A phenylalanine on a strand near the start of the chain is the landmark of this site, its aromatic ring flanked by isoleucine and leucine. The target is an MGMT family protein from Thermoprotei, possibly a single domain of it, and the binder is a 77-residue helical miniprotein.

Target sequence: MIVLTSRGFRRAREGDYLEAIKALLLLIPIGKVVSYDDIARLLGLHPRVLGRILAKNEDAPIVPCHRVVRKSGGLGGYSIHGGVRVKKRLLELEGVRLDARGRVRPECFVSLRKKLL

Starting binder: GLSKKAKKVLKKLLKELSEAMEDISKKKREKLLKEFVKEFEKDAEEAGSDEDAVDKVIIQGLVGVLLAKRKLAAAKQ

Predicted structure:
């Protein structure tokens, strides 16, 4: 990924990925989710690395990291006070449908790749 | 050489960057645009004709420009 700095364009470093992830999160509509795999693939990151970087989002829930879930529909983690319980509540308030096992239903997923292309 | 898809996107990205940099001197703007093209073309050349790799280059280029536009807008304030 190519990023602008005060010295010009250069290759992204780990800190630049947090800002890139925040920018992508703002494209996810209320009532929709994306998978960790979708974001990780777009940015060329391992899903575990993505999860670690997402945990650094200090602007939650305004920058909506709670809208990132596992491809299976499983909620994953959430760094905000209250953890996954708060994440589930936020998703429900936004109109995201969960099944009996607490997994996000497939129709709530959007593709960032398709949205950007 | 760049794929047809990558060339089309690069042209669009350069237009967006140039518009976001209209308050920057012409000399600095040309330097920054050349730097972006150099890196984008390097990535696109490495991707070759692999459709998934080309799409990654395009998406990462779009994200890079989005971030650049945000930084340039913030600097105006």
């Amino acid at each position: 990924m190519i990023v602008l700095t005060s010295r010009g364009f250069r290759r992204a470093r780990e800190g630049d990925y947090l800002e890139a992830i925040k920018a992508l999160l703002l494209l996810i509509p209320i009532g929709k989710v994306v998978s960790y795999d979708d974001i990780a693939r777009l940015l060329g990151l391992h899903p575990r690395v993505l999860g670690r970087i997402l945990a650094k989002n200090e602007d939650a829930p305004i920058v909506p990291c709670h809208r990132v879930v596992r491809k299976s529909g499983g909620l994953g983690g959430y760094s905000i006070h209250g953890g996954v319980r708060v994440k589930k509540r936020l998703l429900e308030l936004e109109g995201v449908r969960l099944d009996a096992r607490g997994r996000v239903r497939p129709e709530c997923f959007v593709s960032l790749r398709k949205k950007l292309l | 050489g760049l794929s047809k898809k990558a060339k089309k996107v690069l042209k669009k990205l350069l237009k967006e960057l140039s518009e976001a940099m209209e308050d920057i001197s012409k000399k600095k703007r040309e330097k920054l645009l050349k730097e972006f093209v150099k890196e984008f073309e390097k990535d696109a050349e490495e991707a070759g004709s692999d459709e998934d790799a080309v799409d990654k280059v395009i998406i990462q280029g779009l994200v890079g420009v989005l971030l650049a536009k945000r930084k340039l807008a913030a600097a105006k304030q």

That landmark is the target's Phe9, and its neighbors are Ile2, Leu4 and Arg11. The binder's second helix lies across this patch, while its third reaches over to the target's helices, around Ala23, Leu42 and Arg113. All structures and binding effects here come from evaluating modelled interfaces, not from measurement.

Each mutant carries two substitutions in the binder and is compared with the parent sequence, the best design up to that point.

## Gly64 and Leu66

With glycine 64 to alanine and leucine 66 to phenylalanine, computed binding goes up sharply. Both sit in the third helix. Gly64 only grazes the target's Ile2, whereas the new methyl group rests against it, and Phe66 takes over the leucine's contact with the target's Ala23. Alanine also favors a helix more than glycine does, and a ring can cover more of a flat surface, so either change may contribute. This mutant becomes the parent sequence.

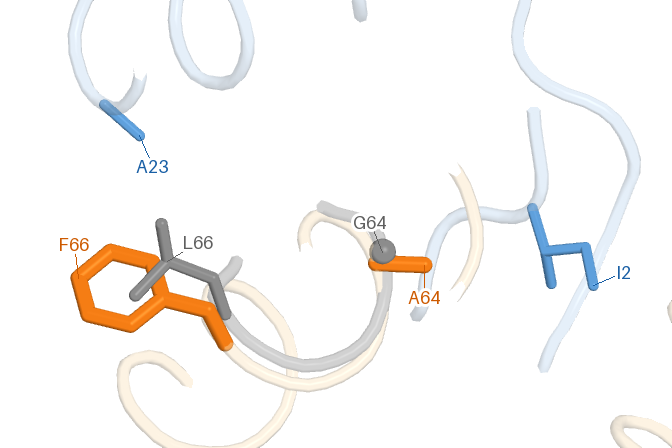
Leucine 66 to phenylalanine and glycine 64 to alanine, with old side chains in gray, new ones in orange, and the target's Ile2 and Ala23 in blue. In every panel, a dashed line is a polar contact in that particular model; a bond that most other predictions lack is treated as absent in the text.

## Lys56 and Gln60

Lysine 56 to methionine and glutamine 60 to valine are predicted to weaken binding greatly. In the third helix, position 56 trades contact with the target's Arg41 for Leu42. Gln60 hydrogen-bonds to the target backbone at Met1 and Leu42, but valine has no polar group and keeps only a nonpolar contact with Met1. Those lost bonds are the likelier cause, and the parent sequence stays.

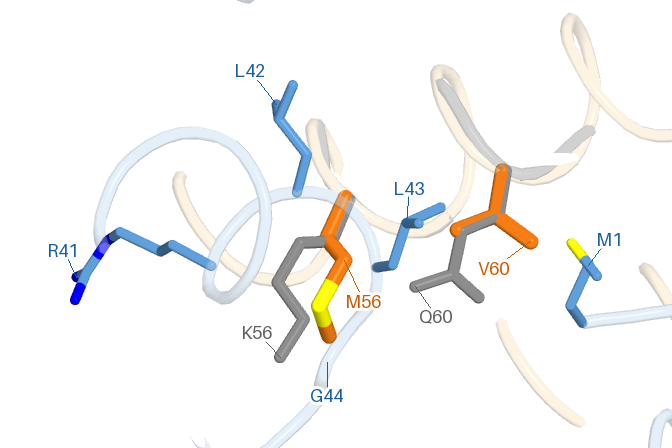
Glutamine 60 to valine and lysine 56 to methionine, beside the target's Met1, Arg41 and Leu42.

## Glu39 and Lys71

Combining glutamate 39 to arginine with lysine 71 to isoleucine sends computed binding far down. On the second helix, Arg39 puts a positive charge where glutamate paired with the target's Arg11, and it contacts Phe9 instead. On the third, Ile71 meets the target's Val3 and Thr5 but loses the lysine's hydrogen bond to the Leu4 backbone. The whole binder shifts, making the two effects hard to separate. Neither is kept.

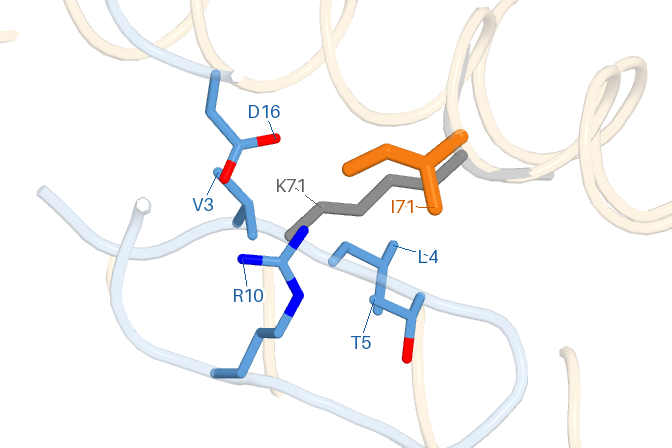
Lysine 71 to isoleucine near the target's Val3, Leu4 and Thr5, with the old binder laid onto the new pose.

## Leu32 and Gln60

Leucine 32 to valine plus glutamine 60 to tryptophan brings a large drop in computed binding. The shorter Val32, in the second helix, still reaches the target's Phe9 but no longer Gly8. Trp60 keeps the hydrogen bond to the target's Leu42 backbone and loses the one to Met1. Glutamine's amide can both donate and accept, while the indole nitrogen only donates, which may explain part of the loss. The pair is dropped.

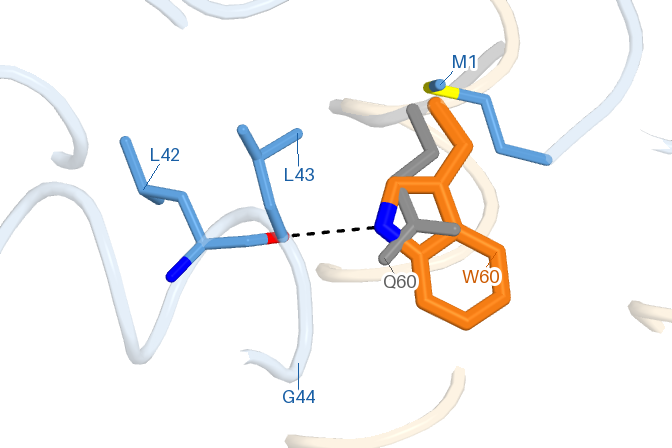
Glutamine 60 to tryptophan among the target's Met1, Leu42 and Leu43.

## Lys31 and Glu35

Computed binding goes down with lysine 31 to arginine and glutamate 35 to alanine, both in the second helix. Lys31 only brushes the target's Arg7, and arginine finds no lasting partner. Ala35 gives up a hydrogen bond to the target's Phe9 backbone and hardly reaches that residue, so the cost may come from leaving this spot nearly empty. The parent sequence stands.

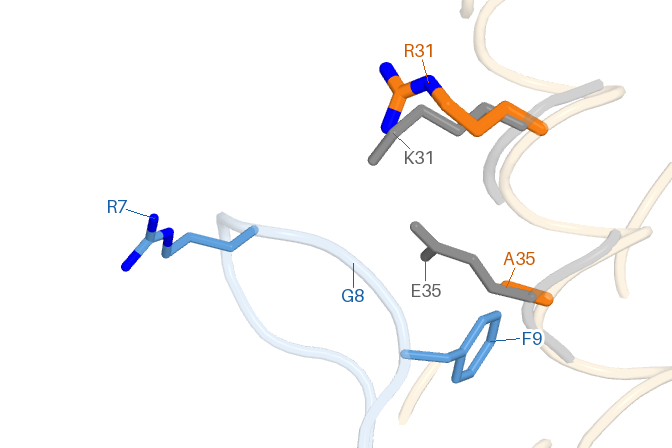
Glutamate 35 to alanine and lysine 31 to arginine, facing the target's Arg7, Gly8 and Phe9.

## Asp43 and Lys76

The mutant with aspartate 43 to asparagine and lysine 76 to arginine is predicted to bind more weakly. Position 76, at the end of the third helix, stays clear of the target either way. On the second helix, Asn43 turns a salt bridge with the target's Arg11 into a neutral hydrogen bond. The binder's Glu46 picks up a bridge to that arginine, apparently without making up the difference. Both are discarded.

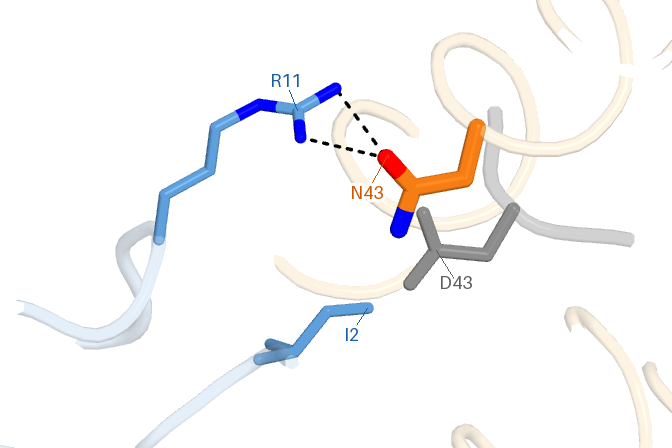
Aspartate 43 to asparagine, with the target's Ile2 and Arg11.

## Leu17 and Ala68

Leucine 17 to methionine and alanine 68 to glutamine lower computed binding steeply. In the parent sequence, Leu17 on the first helix touches the target's Phe9, and Ala68 on the third fits against Leu4 and Phe9. The mutant has no reliably modelled position on the target, so its contacts cannot be read. A long polar glutamine may not fit that snug, greasy spot. Neither carries forward.

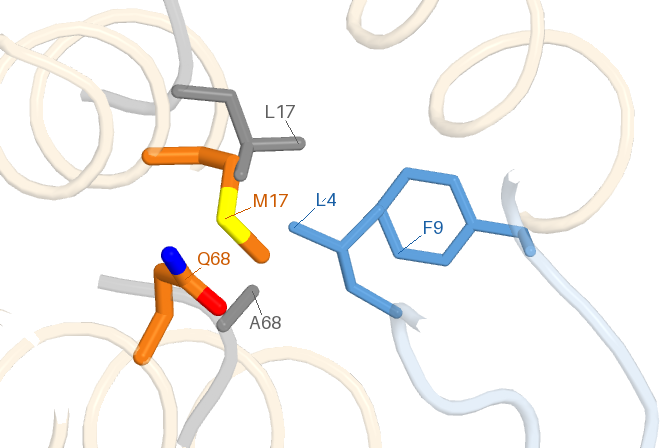
Alanine 68 to glutamine and leucine 17 to methionine, with the target's Leu4 and Phe9.

## Glu35 and Glu39

Glutamate 35 to valine and glutamate 39 to isoleucine leave computed binding about level. Val35 replaces the backbone hydrogen bond at the target's Phe9 with nonpolar contact. Ile39 loses the salt bridge but lies against the target's Ile2, Arg10 and Arg11. New packing seems to offset the lost polar bonds, and with no clear gain the parent sequence is retained.

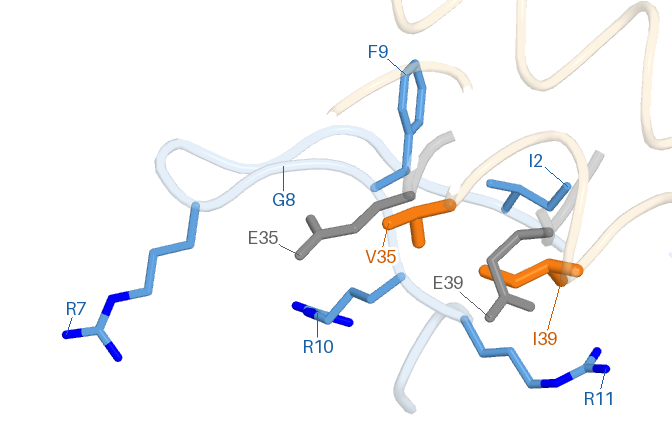
Glutamate 39 to isoleucine and glutamate 35 to valine, along the target's Ile2, Phe9, Arg10 and Arg11.

## Ser49 and Lys56

Serine 49 to glutamate and lysine 56 to methionine are predicted to strengthen binding. Position 49, in a loop, has no persistent contact with the target before or after. Met56 extends the lysine's contact with the target's Arg41 to Leu42 and Arg113. An uncharged, flexible chain plausibly suits these arginine stems better than another positive charge does. The result also points to Val60 as the problem in the earlier Met56 mutant. Both substitutions join the parent sequence.

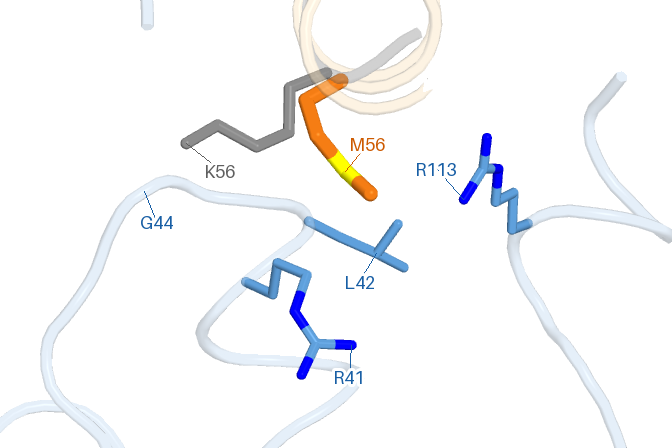
Lysine 56 to methionine among the target's Arg41, Leu42 and Arg113.

## Leu32 and Glu39

Computed binding goes up with leucine 32 to phenylalanine and glutamate 39 to alanine. The larger ring keeps the target's Gly8 and Phe9 and also reaches Leu4 and Arg7. Ala39 still touches the target's Ile2 but gives up the Arg11 salt bridge. Elsewhere, the binder's Lys31 gains a hydrogen bond to the Arg7 backbone, and its Asp52 pairs with Arg41. The ring's wider coverage is a plausible source of the gain, though it is not tested alone. This becomes the parent sequence.

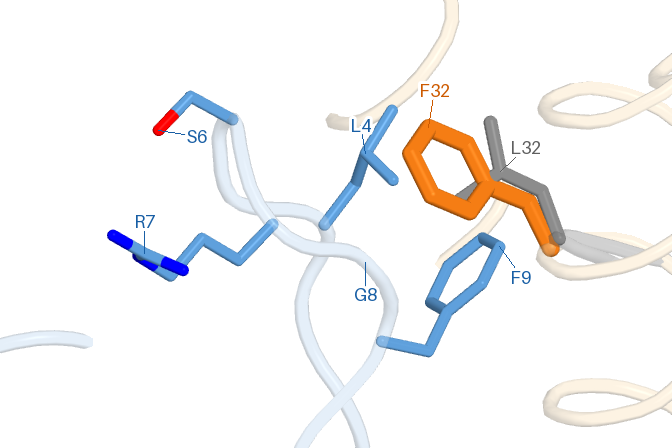
Leucine 32 to phenylalanine against the target's Leu4, Arg7, Gly8 and Phe9.

## Asp43 and Val63

Aspartate 43 to serine, paired with valine 63 to leucine, weakens predicted binding. Ser43 loses hold of the target's Arg11. In the third helix, Leu63 keeps the target's Leu24 but swaps Ala20 for Met1, and the binder's Arg70 loses a salt bridge to Glu19. Both mutants lacking Asp43 fare worse, which suggests that its charge matters. The pair is set aside.

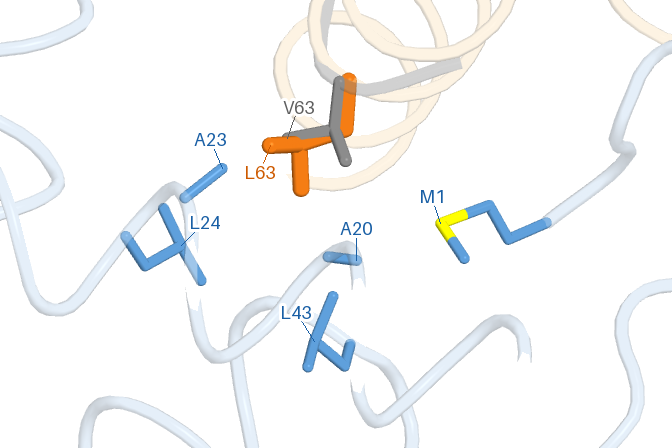
Valine 63 to leucine near the target's Met1, Ala20 and Leu24.

## Phe36 and Ala68

Phenylalanine 36 to leucine and alanine 68 to serine are predicted to weaken binding severely. Phe36, on the second helix, covers the target's Ile2 and Phe9, while leucine scarcely reaches Phe9. Ser68 adds a hydrogen bond to the target's Leu4 backbone but lets go of Phe9, as does the binder's Leu17. One new bond probably cannot repay so much lost packing around the ring. The parent sequence is unchanged.

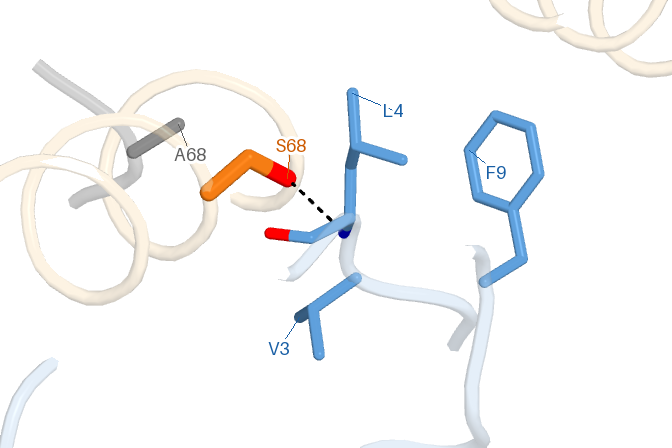
Alanine 68 to serine beside the target's Leu4 and Phe9.

## Ile59 and Lys71

After isoleucine 59 to methionine and lysine 71 to isoleucine, computed binding goes down. Ile59, in the third helix, links the target's Leu42 with Arg113, Leu116 and Leu117, whereas methionine meets only Arg41 and Leu42. Ile71 again lacks the hydrogen bond to the target's Leu4 backbone. Either loss could explain the result, and neither substitution stays.

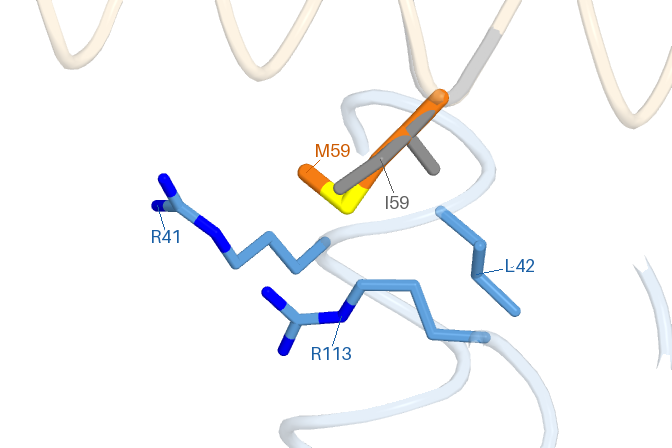
Isoleucine 59 to methionine near the target's Arg41, Leu42 and Arg113, with the old binder laid onto the new pose.

## Ala39 and Met56

Alanine 39 to leucine and methionine 56 to lysine reduce computed binding. Leu39 spreads from the target's Ile2 to Phe9, Arg10 and Arg11, with a backbone hydrogen bond to Arg11. The restored Lys56, however, makes no stable contact, and the binder's Asp52 loses its bridges to Arg41 and Arg113. Damage around those arginines seems to outweigh any gain on the strand, so Ala39 and Met56 remain.

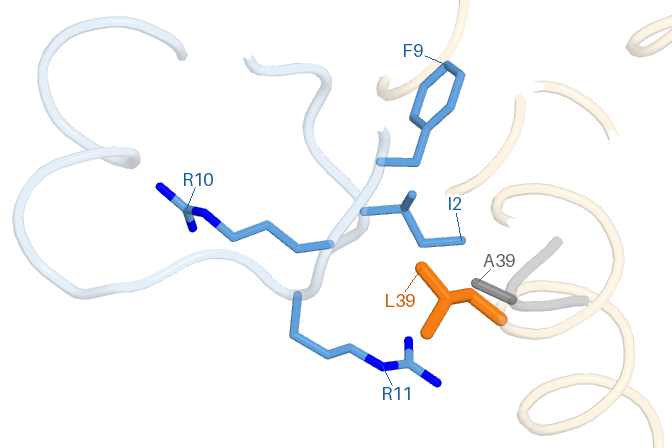
Alanine 39 to leucine against the target's Ile2, Phe9, Arg10 and Arg11.

## Phe36 and Ala64

With phenylalanine 36 to lysine and alanine 64 to serine, computed binding falls a long way. Both original residues rest on the target's Ile2, and Phe36 also meets Phe9. The modelled placement is too uncertain to give new contacts, but burying a charge and a hydroxyl on this nonpolar patch is probably costly. The parent sequence holds.

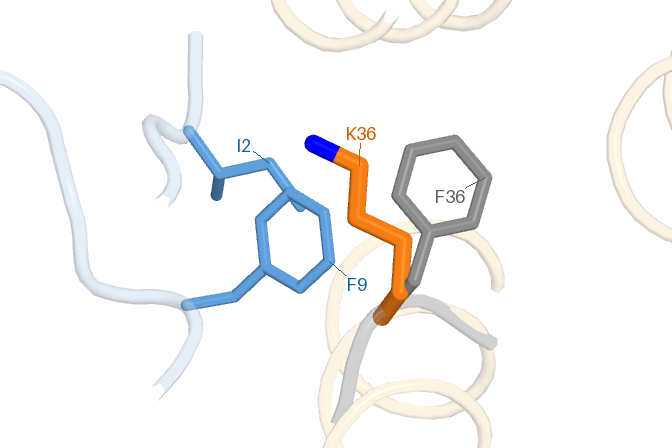
Phenylalanine 36 to lysine by the target's Ile2 and Phe9, with the mutant laid onto the earlier design's pose.

## Met21 and Asp55

Methionine 21 to isoleucine and aspartate 55 to glutamine produce a large fall in computed binding. Position 21, in the first helix, makes no regular contact in either form. Asp55, in the third, forms a salt bridge with the target's Arg113 and touches Leu117, but neutral glutamine only skims Arg113. The binder's Asp52 loses its bridges too. The missing charge is the likelier explanation, although an effect on the binder's own fold is possible. Neither is adopted.

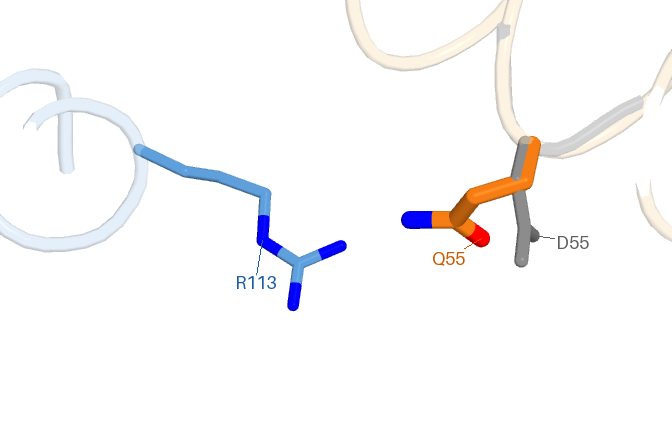
Aspartate 55 to glutamine at the target's Arg113, with the old binder laid onto the new pose.

## What the target wants

The best design carries Phe32, Ala39, Glu49, Met56, Ala64 and Phe66. Its interface is modelled with confidence, and it is predicted to bind far more strongly than the starting binder.

Best binder: GLSKKAKKVLKKLLKELSEAMEDISKKKREKFLKEFVKAFEKDAEEAGEDEDAVDMVIIQGLVAVFLAKRKLAAAKQ

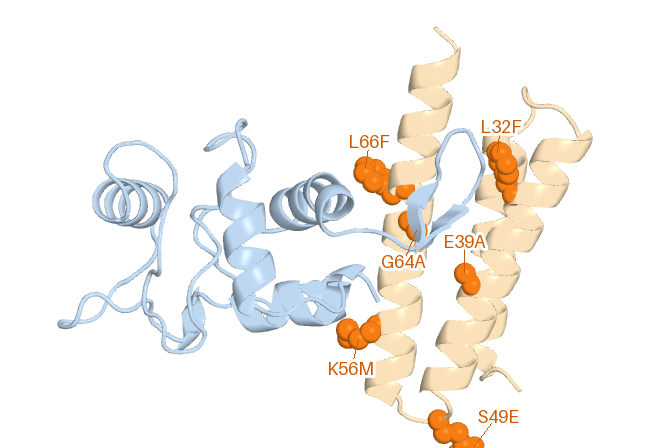
The whole complex, with the target in pale blue, the binder in pale orange, and side chains that differ from the start as orange spheres.

Because substitutions come in pairs, the preference at any single position is an inference. Around the target's Ile2, Leu4 and Phe9, the predictions favor a close nonpolar fit, with aromatic rings at binder positions 32 and 36, leucine at 17, and small alanines at 64 and 68. Against the target's helices they favor Met56, Ile59, Val63 and Phe66.

They also favor a few well-placed polar groups: binder Gln60 and Lys71 for the target's backbone, Asp43 for its Arg11, and Asp52 and Asp55 for the Arg41 and Arg113 patch. Binder positions 35 and 39 look more forgiving, since their glutamates can give way together to branched nonpolar residues.

The changes to avoid, by these predictions, are polar side chains at binder positions 36, 64 and 68, smaller ones at 32 and 36, neutral replacements for Asp43 and Asp55, and positive charges at 39 and 56, next to the target's arginines.